# Design review of an antibody Fv against TonB

The target was the protein TonB from Gammaproteobacteria, possibly a single domain of it: MAQRVSPAQEPRVDRAVGRERYLARLLRLIERQKSYPGAARRRNLEGRVEVSFTISCSGAVTDLQVAGGHGMLRKSARRAVQRALPLPAPPSGVKCPTRVRYRMLFELH

The starting binder was an antibody Fv with these heavy-chain and light-chain variable domains: VH: EVQLVESGGGLVQPGGSLRLSCAASGFTLDIYAMHWVRQATGKGLEWVSGINLFGSTTYPDSVKGRFTISRENAKNSLYLQMNSLRAGDTAVYYCARDSFLFIESLDEMDVWGQGTTVTVSS VL: DIQMTQSPSTLSASVGDRVTITCRASQSVSQFLAWYQQKPGKAPKLLIYKISNLYSGVPSRFSGSGSGTEFTLTISSLQPDDFATYYCKQSLRKETFGQGTKVEIK

Folding the sequences together gives this model.
């Protein structure tokens, strides 16, 4: 009989967990809009691009910065964020406005 | 307290199958990348699987096609299904949390479990 | 795949010694180089990420340096707690660890 795995206890929701969950939701929405540039794919061009922006209490994005990696990948990353707008507003318990910074990975296969 | 606990190790014959579990507490694993890393007695560390927060999975050639990583968010648990086991798969298996969400700071395995031992022997 | 090669495999040192461990990658890994410490019977612990950043709680006697394909972990003054095995790891593509460097008491 397989060991029964139950959620030991539902973790207490705290500000740090709530922020991480919100950020993960944002990243999933942006990732859905990511497209691999055809020219980059043909050249086997891969890499990570640093994406940062400020998100307001209403979900508005300001000060979008894209750095690192190849220029083609940066252009794709910027477009992915723009296509993901409007982003959901931070839920209660998540500080806003807040700065979001993450690495967008471009990996073949 | 942030914690990972592996279970499901044991003795299995070559060609057999085994499913490892990793229970997470103190955080929700669905917002992190997660990994399995193994270590044979007296040997170094070998990464054997990863799953990112988007659900994409990766494997080295040594286990690709035989091992499957998965997670069950409702149970806050990570799994490794191991099929077609070989003597070379004998090791302690660790699960590890990758802090991918802390993008500019880490991208590394910051929380590890204690490991569970898998022995493949005829 | 990216091969990571550490040297030396074993290092004997005394408390207070400056210890240097080298890691070489078969191709550039950019900034995606980390160091882990492992003691017998225990899981590894993260020491350094992105070449030179100390993980939380890691003593300042640890430092990392390097770029491209060559990287170094340095312990400026070895302490009793530092006798362990050290691994470098790249995370650019499909995680790979170095073979490890065991630091033993002289």

Numbering runs sequentially along each chain shown and follows no antibody scheme. All structures and outcomes here were computed, so each comparison reflects a predicted interface and not a measured affinity.

The site combined a helical face of TonB, from Glu20 to Glu31, with strands and loops bearing Glu46, Arg48, Arg101, Tyr102 and Arg103. In the starting model, heavy-chain loops CDR-H1 and CDR-H2 lay on the helix, CDR-H3 reached both helix and strand, and the light chain sat around target Glu46, Arg48 and Arg103.

## Heavy-chain isoleucine 103 to valine

The first variant shortened heavy-chain Ile103, a CDR-H3 residue resting against target Arg101, Tyr102 and Arg103. With valine, the binder was predicted to bind about equally well, and the starting design was retained.

Val103 lay against target Val100 and Arg101 and formed a backbone-to-backbone hydrogen bond with the latter. The new contacts may have roughly offset those lost.

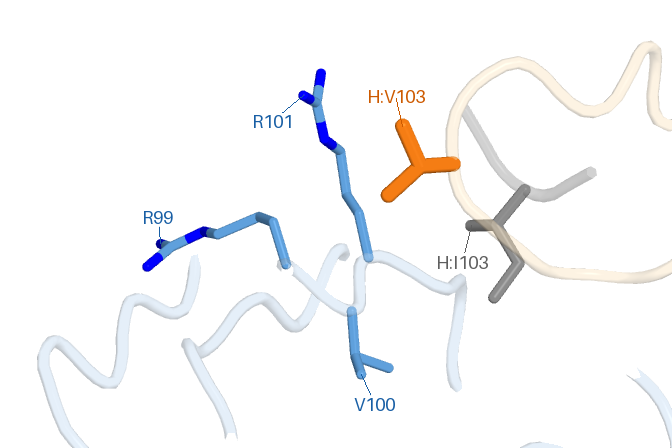
Heavy-chain isoleucine 103 (gray) to valine (orange), with target Arg99, Val100 and Arg101 in blue and the old binder laid onto the new pose. These views use one predicted model apiece and draw its polar contacts as dashes; the discussion ignores those that don't recur across predictions.

## Heavy-chain phenylalanine 54 to asparagine

Heavy-chain Phe54, in CDR-H2, covered Leu27, Arg28 and Glu31 on the target helix. Predicted binding was impaired by the substitution to asparagine, which was dropped.

The variant could not be placed on TonB with confidence. A small polar amide probably could not replace a ring lying across a leucine and the aliphatic stems of two charged residues.

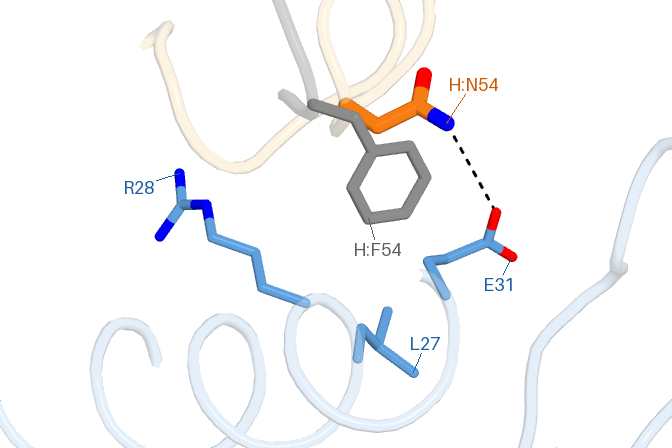
Heavy-chain phenylalanine 54 to asparagine, beside target Leu27, Arg28 and Glu31.

## Heavy-chain phenylalanine 54 to histidine

Histidine was next tried in place of the same ring over target Leu27, Arg28 and Glu31. The variant was modelled as a looser partner, so phenylalanine stayed.

Again no reliable pose emerged. Histidine is aromatic but smaller and more polar, so the two results together suggested that this patch favored a large hydrophobic side chain.

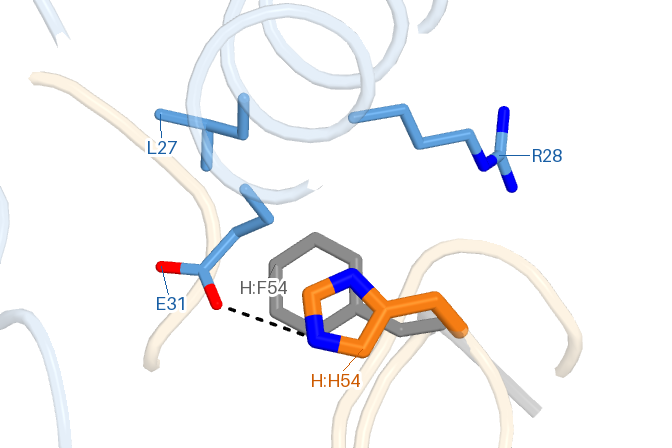
Heavy-chain phenylalanine 54 to histidine, beside target Leu27, Arg28 and Glu31.

## Heavy-chain isoleucine 31 to leucine

In CDR-H1, heavy-chain Ile31 touched target Glu20 and Ala24. With leucine there, the binder was predicted to bind far better, and this became the best design so far.

Leu31 itself kept only the Glu20 contact. Elsewhere, heavy-chain Tyr32 settled against Glu20, while light-chain Ser30 met target Gly68 and hydrogen-bonded to the Gly69 backbone. Hydrogen bonds from heavy-chain Thr28 to target Arg21 and from the heavy-chain Asp30 backbone to target Arg28 disappeared. The local contacts did not explain so large a gain, though moving the side-chain branch may have let the whole Fv sit more favorably.

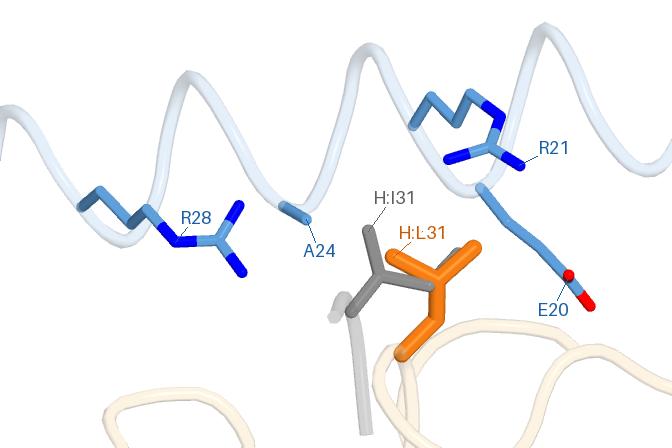
Heavy-chain isoleucine 31 to leucine, with target Glu20, Arg21, Ala24 and Arg28.

## Light-chain lysine 50 to tyrosine

In the design now carrying heavy-chain Leu31, light-chain Lys50 of CDR-L2 formed a salt bridge with target Glu50, while lying near the like charge of target Arg101. Computed binding was greatly impaired with tyrosine, and lysine was kept.

Tyr50 leaned on target Arg103 and hydrogen-bonded to it, but the binder shifted. Heavy-chain Asp107 gained a salt bridge to target Arg48, while heavy-chain Tyr32 and Phe100 lost their packing against target Glu20 and Tyr102, respectively. Pairing with Glu50 apparently outweighed any repulsion from Arg101.

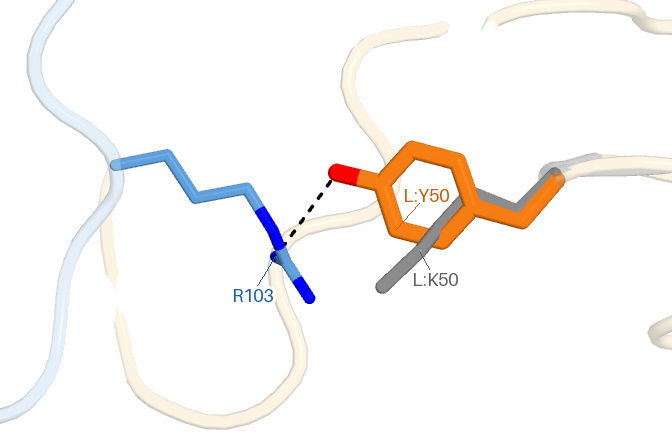
Light-chain lysine 50 to tyrosine near target Arg103, with the old binder laid onto the new pose.

## Light-chain lysine 50 to tryptophan

This variant put tryptophan in place of the same lysine, the partner of target Glu50. The prediction was for a much looser complex, and the substitution was set aside.

No dependable pose was available to inspect. Both aromatic replacements removed a positive charge and added bulk, and either change could have contributed.

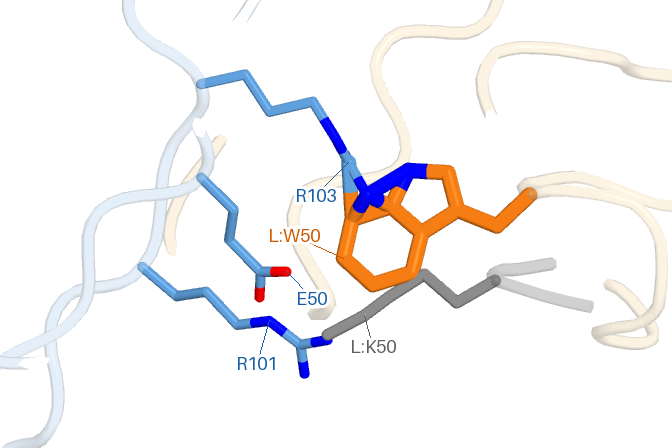
Light-chain lysine 50 to tryptophan, with target Glu50, Arg101 and Arg103.

## Light-chain phenylalanine 32 to serine

Light-chain Phe32, in CDR-L1, spread across target strand residues Arg48, Val49, Glu50 and Arg103. With serine, the binder was expected to bind worse, so the ring was retained.

Ser32 hydrogen-bonded to Arg103 in an altered pose. Some contacts appeared, including heavy-chain Leu53 against target Arg28, but heavy-chain Tyr32 and Phe100 again lost their packing. A small hydroxyl side chain seemed a poor exchange for a broad surface spanning the strands.

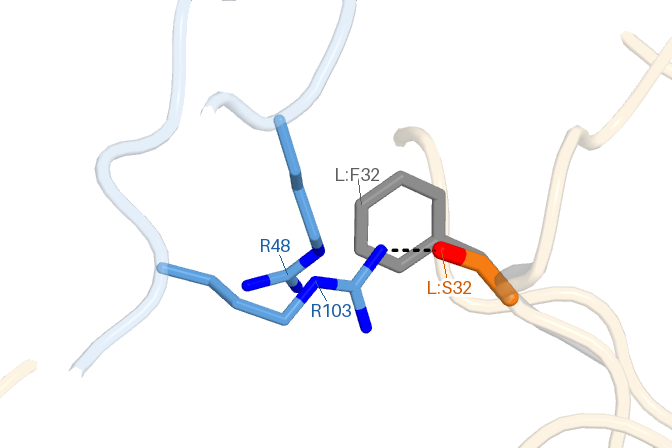
Light-chain phenylalanine 32 to serine near target Arg48 and Arg103, with the old binder superposed on the new pose.

## Heavy-chain leucine 31 to glutamate

Heavy-chain Leu31, which rested on target Glu20, was replaced with glutamate. Modelled binding was severely impaired, and leucine stayed.

The binder's placement became uncertain. A carboxylate beside Glu20 would plausibly be repelled, and would also be costly to remove from water.

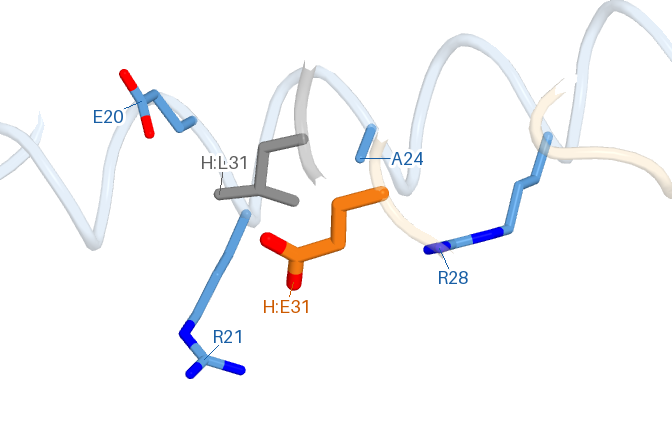
Heavy-chain leucine 31 to glutamate, with target Glu20, Arg21, Ala24 and Arg28.

## Heavy-chain tyrosine 32 to aspartate

The neighboring heavy-chain Tyr32 both lay against target Glu20 and hydrogen-bonded to it. Aspartate made the Fv a far looser predicted partner and was not adopted.

Without a trustworthy pose, the reason could only be inferred. Aspartate lacks the ring's reach and the hydroxyl donor, and it would bring negative charge toward Glu20.

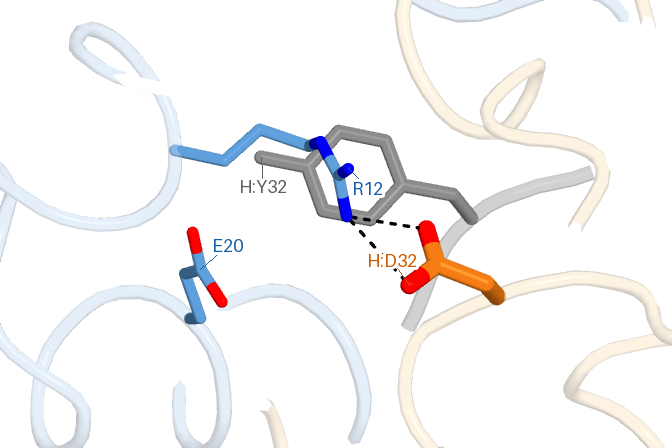
Heavy-chain tyrosine 32 to aspartate, with target Arg12 and Glu20.

## Heavy-chain serine 105 to glutamate

Heavy-chain Ser105, in CDR-H3, hydrogen-bonded to target Arg101. With glutamate in its place, the binder was computed to bind far worse, and serine was kept.

Although glutamate can pair with arginine, no convincing complex resulted. The longer side chain may not have fitted, or it may have overloaded a loop already carrying heavy-chain Glu104, Asp107 and Glu108.

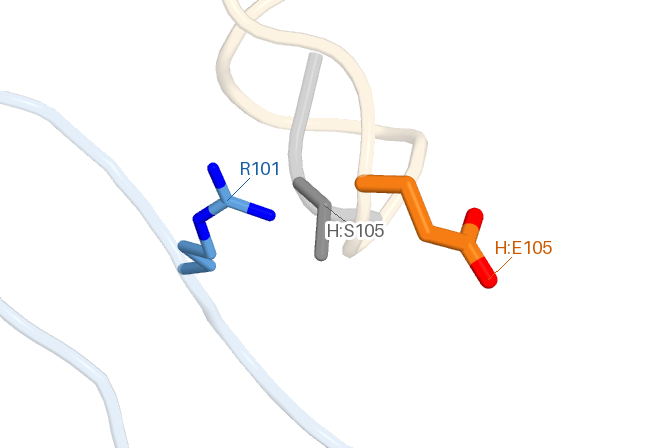
Heavy-chain serine 105 to glutamate, beside target Arg101.

## Light-chain glutamate 95 to glycine

Light-chain Glu95, in CDR-L3, formed a salt bridge with target Arg48. Predicted binding was sharply impaired under the glycine substitution, which was discarded.

Gly95 made no consistent contact with TonB, and the Fv moved. Heavy-chain Ile103 gained contact with target Arg101 and Tyr102, but heavy-chain Tyr32, Phe100 and Leu101 lost packing against target Glu20, Tyr102 and Leu27, respectively. The salt bridge probably helped hold the overall orientation, although glycine may also have loosened the loop.

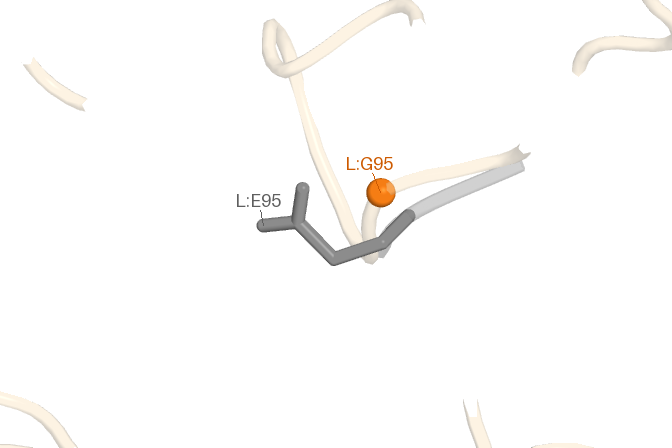
Light-chain glutamate 95 to glycine, with the old binder laid onto the new pose and no target residue close enough to draw.

## Heavy-chain leucine 31 to lysine

This variant placed lysine where heavy-chain Leu31 met target Glu20. TonB was predicted to find it a much looser partner, so leucine again remained.

Despite the opposite charge on Glu20, the modelling gave no reliable arrangement. Since both charges fared badly here, and isoleucine trailed leucine, the position seemed to favor a nonpolar side chain of a particular shape.

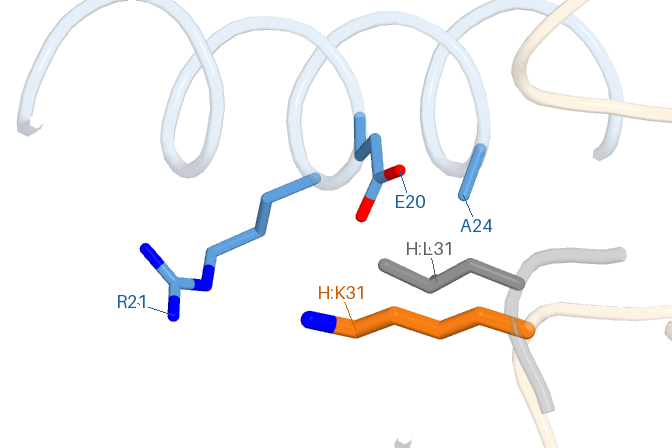
Heavy-chain leucine 31 to lysine, with target Glu20, Arg21 and Ala24.

## Heavy-chain threonine 58 to serine

Heavy-chain Thr58, in CDR-H2, sat against Glu107 in a target loop. With serine, the binder was predicted to bind better, and the substitution joined heavy-chain Leu31 in the best design so far.

Ser58 hydrogen-bonded to Glu107. Light-chain Leu92 also gained contact with target Gly47, while heavy-chain Phe100 lost contact with target Tyr102. Removing the methyl group may have freed the hydroxyl to turn toward the carboxylate.

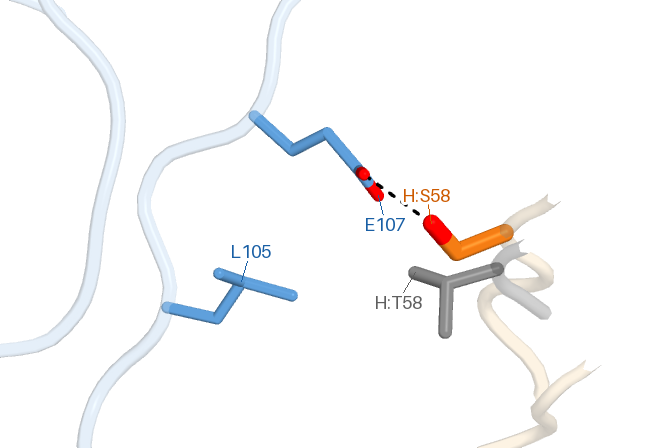
Heavy-chain threonine 58 to serine, with target Leu105 and Glu107.

## Heavy-chain glutamate 108 to glycine

Heavy-chain Glu108, in CDR-H3, only grazed target Arg103. Computed binding was heavily impaired with glycine, and glutamate was retained.

Gly108 had no lasting contact with TonB. Hydrogen bonds were lost between heavy-chain Ser58 and target Glu107, and between the backbones of heavy-chain Leu53 and Asp107 and target Arg28 and Arg103, respectively. The faint original contact did not account for the size of the loss. Glu108 may have supported the loop's shape or attracted Arg103 at longer range.

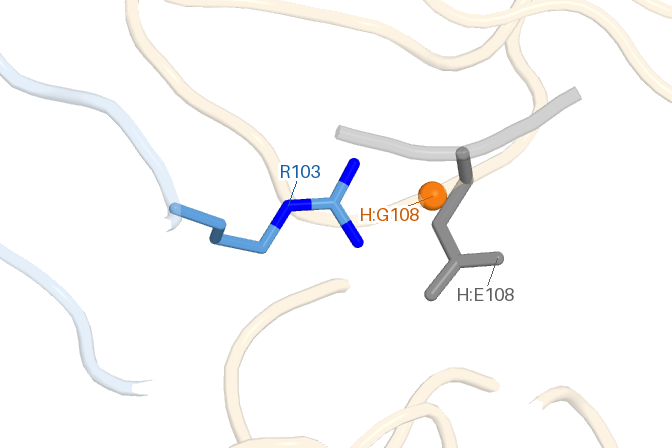
Heavy-chain glutamate 108 to glycine, beside target Arg103.

## Light-chain serine 30 to tyrosine

Light-chain Ser30, in CDR-L1, touched target Gly68 and hydrogen-bonded to the backbone of target Gly69. Tyrosine made the Fv a tighter partner in the prediction and was carried forward with heavy-chain Leu31 and Ser58.

Tyr30 gave up the hydrogen bond and lay across both glycines. Glycines leave the backbone exposed, which probably offered the flat ring a useful packing surface.

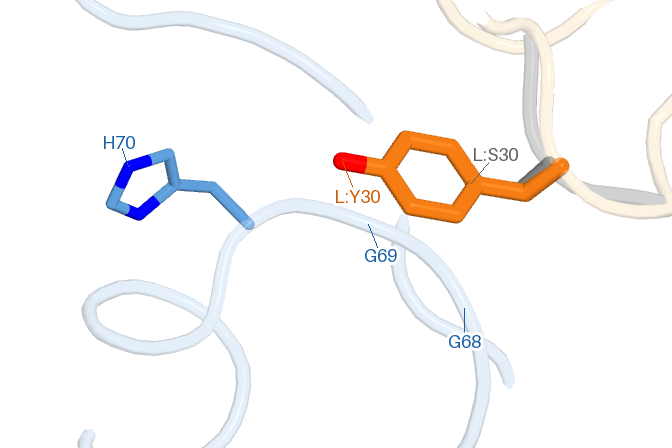
Light-chain serine 30 to tyrosine, with target Gly68, Gly69 and His70.

## Heavy-chain glutamate 104 to aspartate

By this stage, heavy-chain Glu104 in CDR-H3 made only marginal contact with target Arg99. With aspartate, the binder was expected to bind about as well, leaving the best design so far unchanged.

Asp104 found no steady partner on TonB. Shortening a peripheral side chain while keeping its charge apparently mattered little.

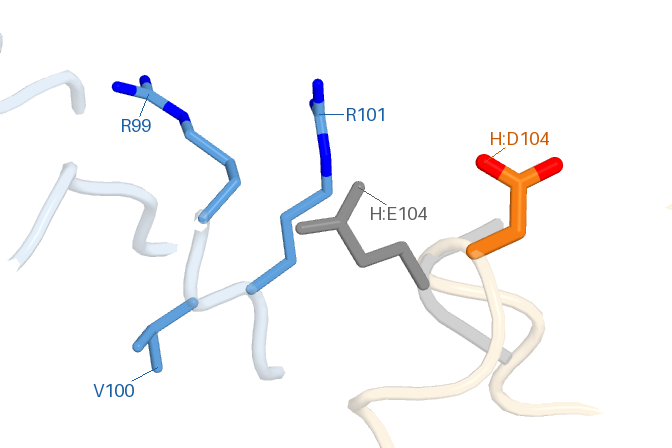
Heavy-chain glutamate 104 to aspartate, with target Arg99, Val100 and Arg101.

## Light-chain arginine 93 to leucine

Light-chain Arg93, in CDR-L3, rested against target Glu46. Predicted binding was essentially preserved with leucine, and the substitution was not carried forward.

Leu93 contacted target Glu46 and Gly47. The arginine no longer made the salt bridge seen in the starting model, so nonpolar packing may have been enough to replace it.

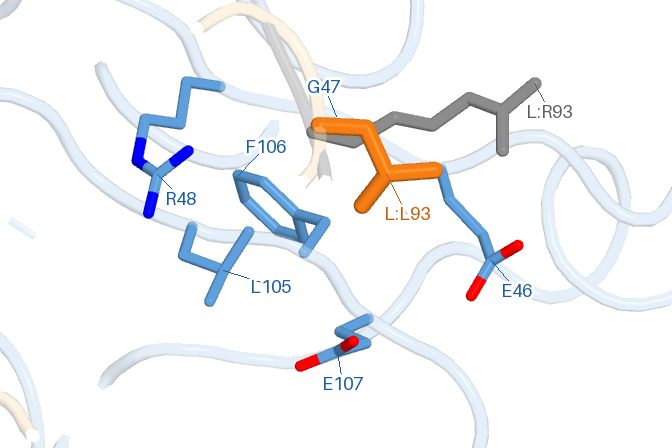
Light-chain arginine 93 to leucine, with target residues including Glu46, Gly47 and Arg48.

## The resulting design

The best design overall combined heavy-chain isoleucine 31 to leucine, heavy-chain threonine 58 to serine and light-chain serine 30 to tyrosine. It was predicted to bind far better than the start, with a confidently modelled interface.

Its sequence was: VH: EVQLVESGGGLVQPGGSLRLSCAASGFTLDLYAMHWVRQATGKGLEWVSGINLFGSTSYPDSVKGRFTISRENAKNSLYLQMNSLRAGDTAVYYCARDSFLFIESLDEMDVWGQGTTVTVSS VL: DIQMTQSPSTLSASVGDRVTITCRASQSVYQFLAWYQQKPGKAPKLLIYKISNLYSGVPSRFSGSGSGTEFTLTISSLQPDDFATYYCKQSLRKETFGQGTKVEIK

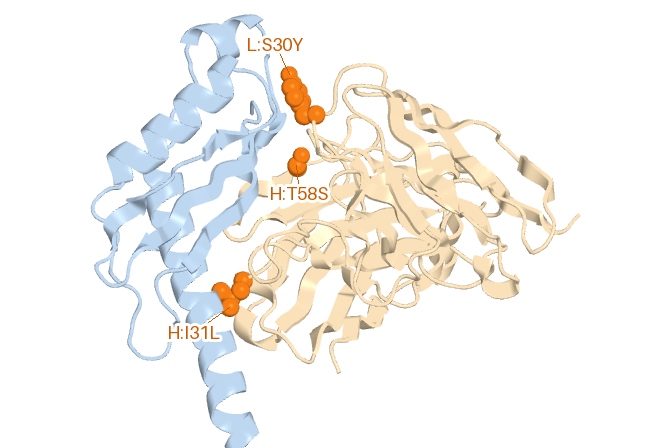
The whole final complex, with TonB in pale blue, the binder in pale orange and side chains that differ from the start as orange spheres.

## What TonB wanted from a binder

Along the target helix, the predictions favored well-fitted hydrophobic and aromatic side chains: heavy-chain Leu31 and Tyr32 at target Glu20, and heavy-chain Phe54 over target Leu27, Arg28 and Glu31. Heavy-chain Phe100, Leu101 and Phe102 also covered this face in the final model, but were never varied.

On the strands, they favored light-chain Phe32 as a broad aromatic contact among complementary charges. Light-chain Lys50 paired with target Glu50, light-chain Glu95 with target Arg48, and heavy-chain Glu108 and the untested Asp107 with target Arg103. At the target loops, they preferred the light-chain Tyr30 ring over Gly68 and Gly69, and the small heavy-chain Ser58 hydroxyl beside Glu107. Heavy-chain positions 103 and 104 and light-chain position 93 each tolerated the one substitution tried.

The predictions argued against either charge at heavy-chain 31, acidic residues at heavy-chain 32 or 105, and aromatics at light-chain 50. They also disfavored smaller polar replacements for heavy-chain Phe54 or light-chain Phe32, and glycine in place of heavy-chain Glu108 or light-chain Glu95. A nearby charge on TonB was not, by itself, a good reason to add the opposite charge to the binder.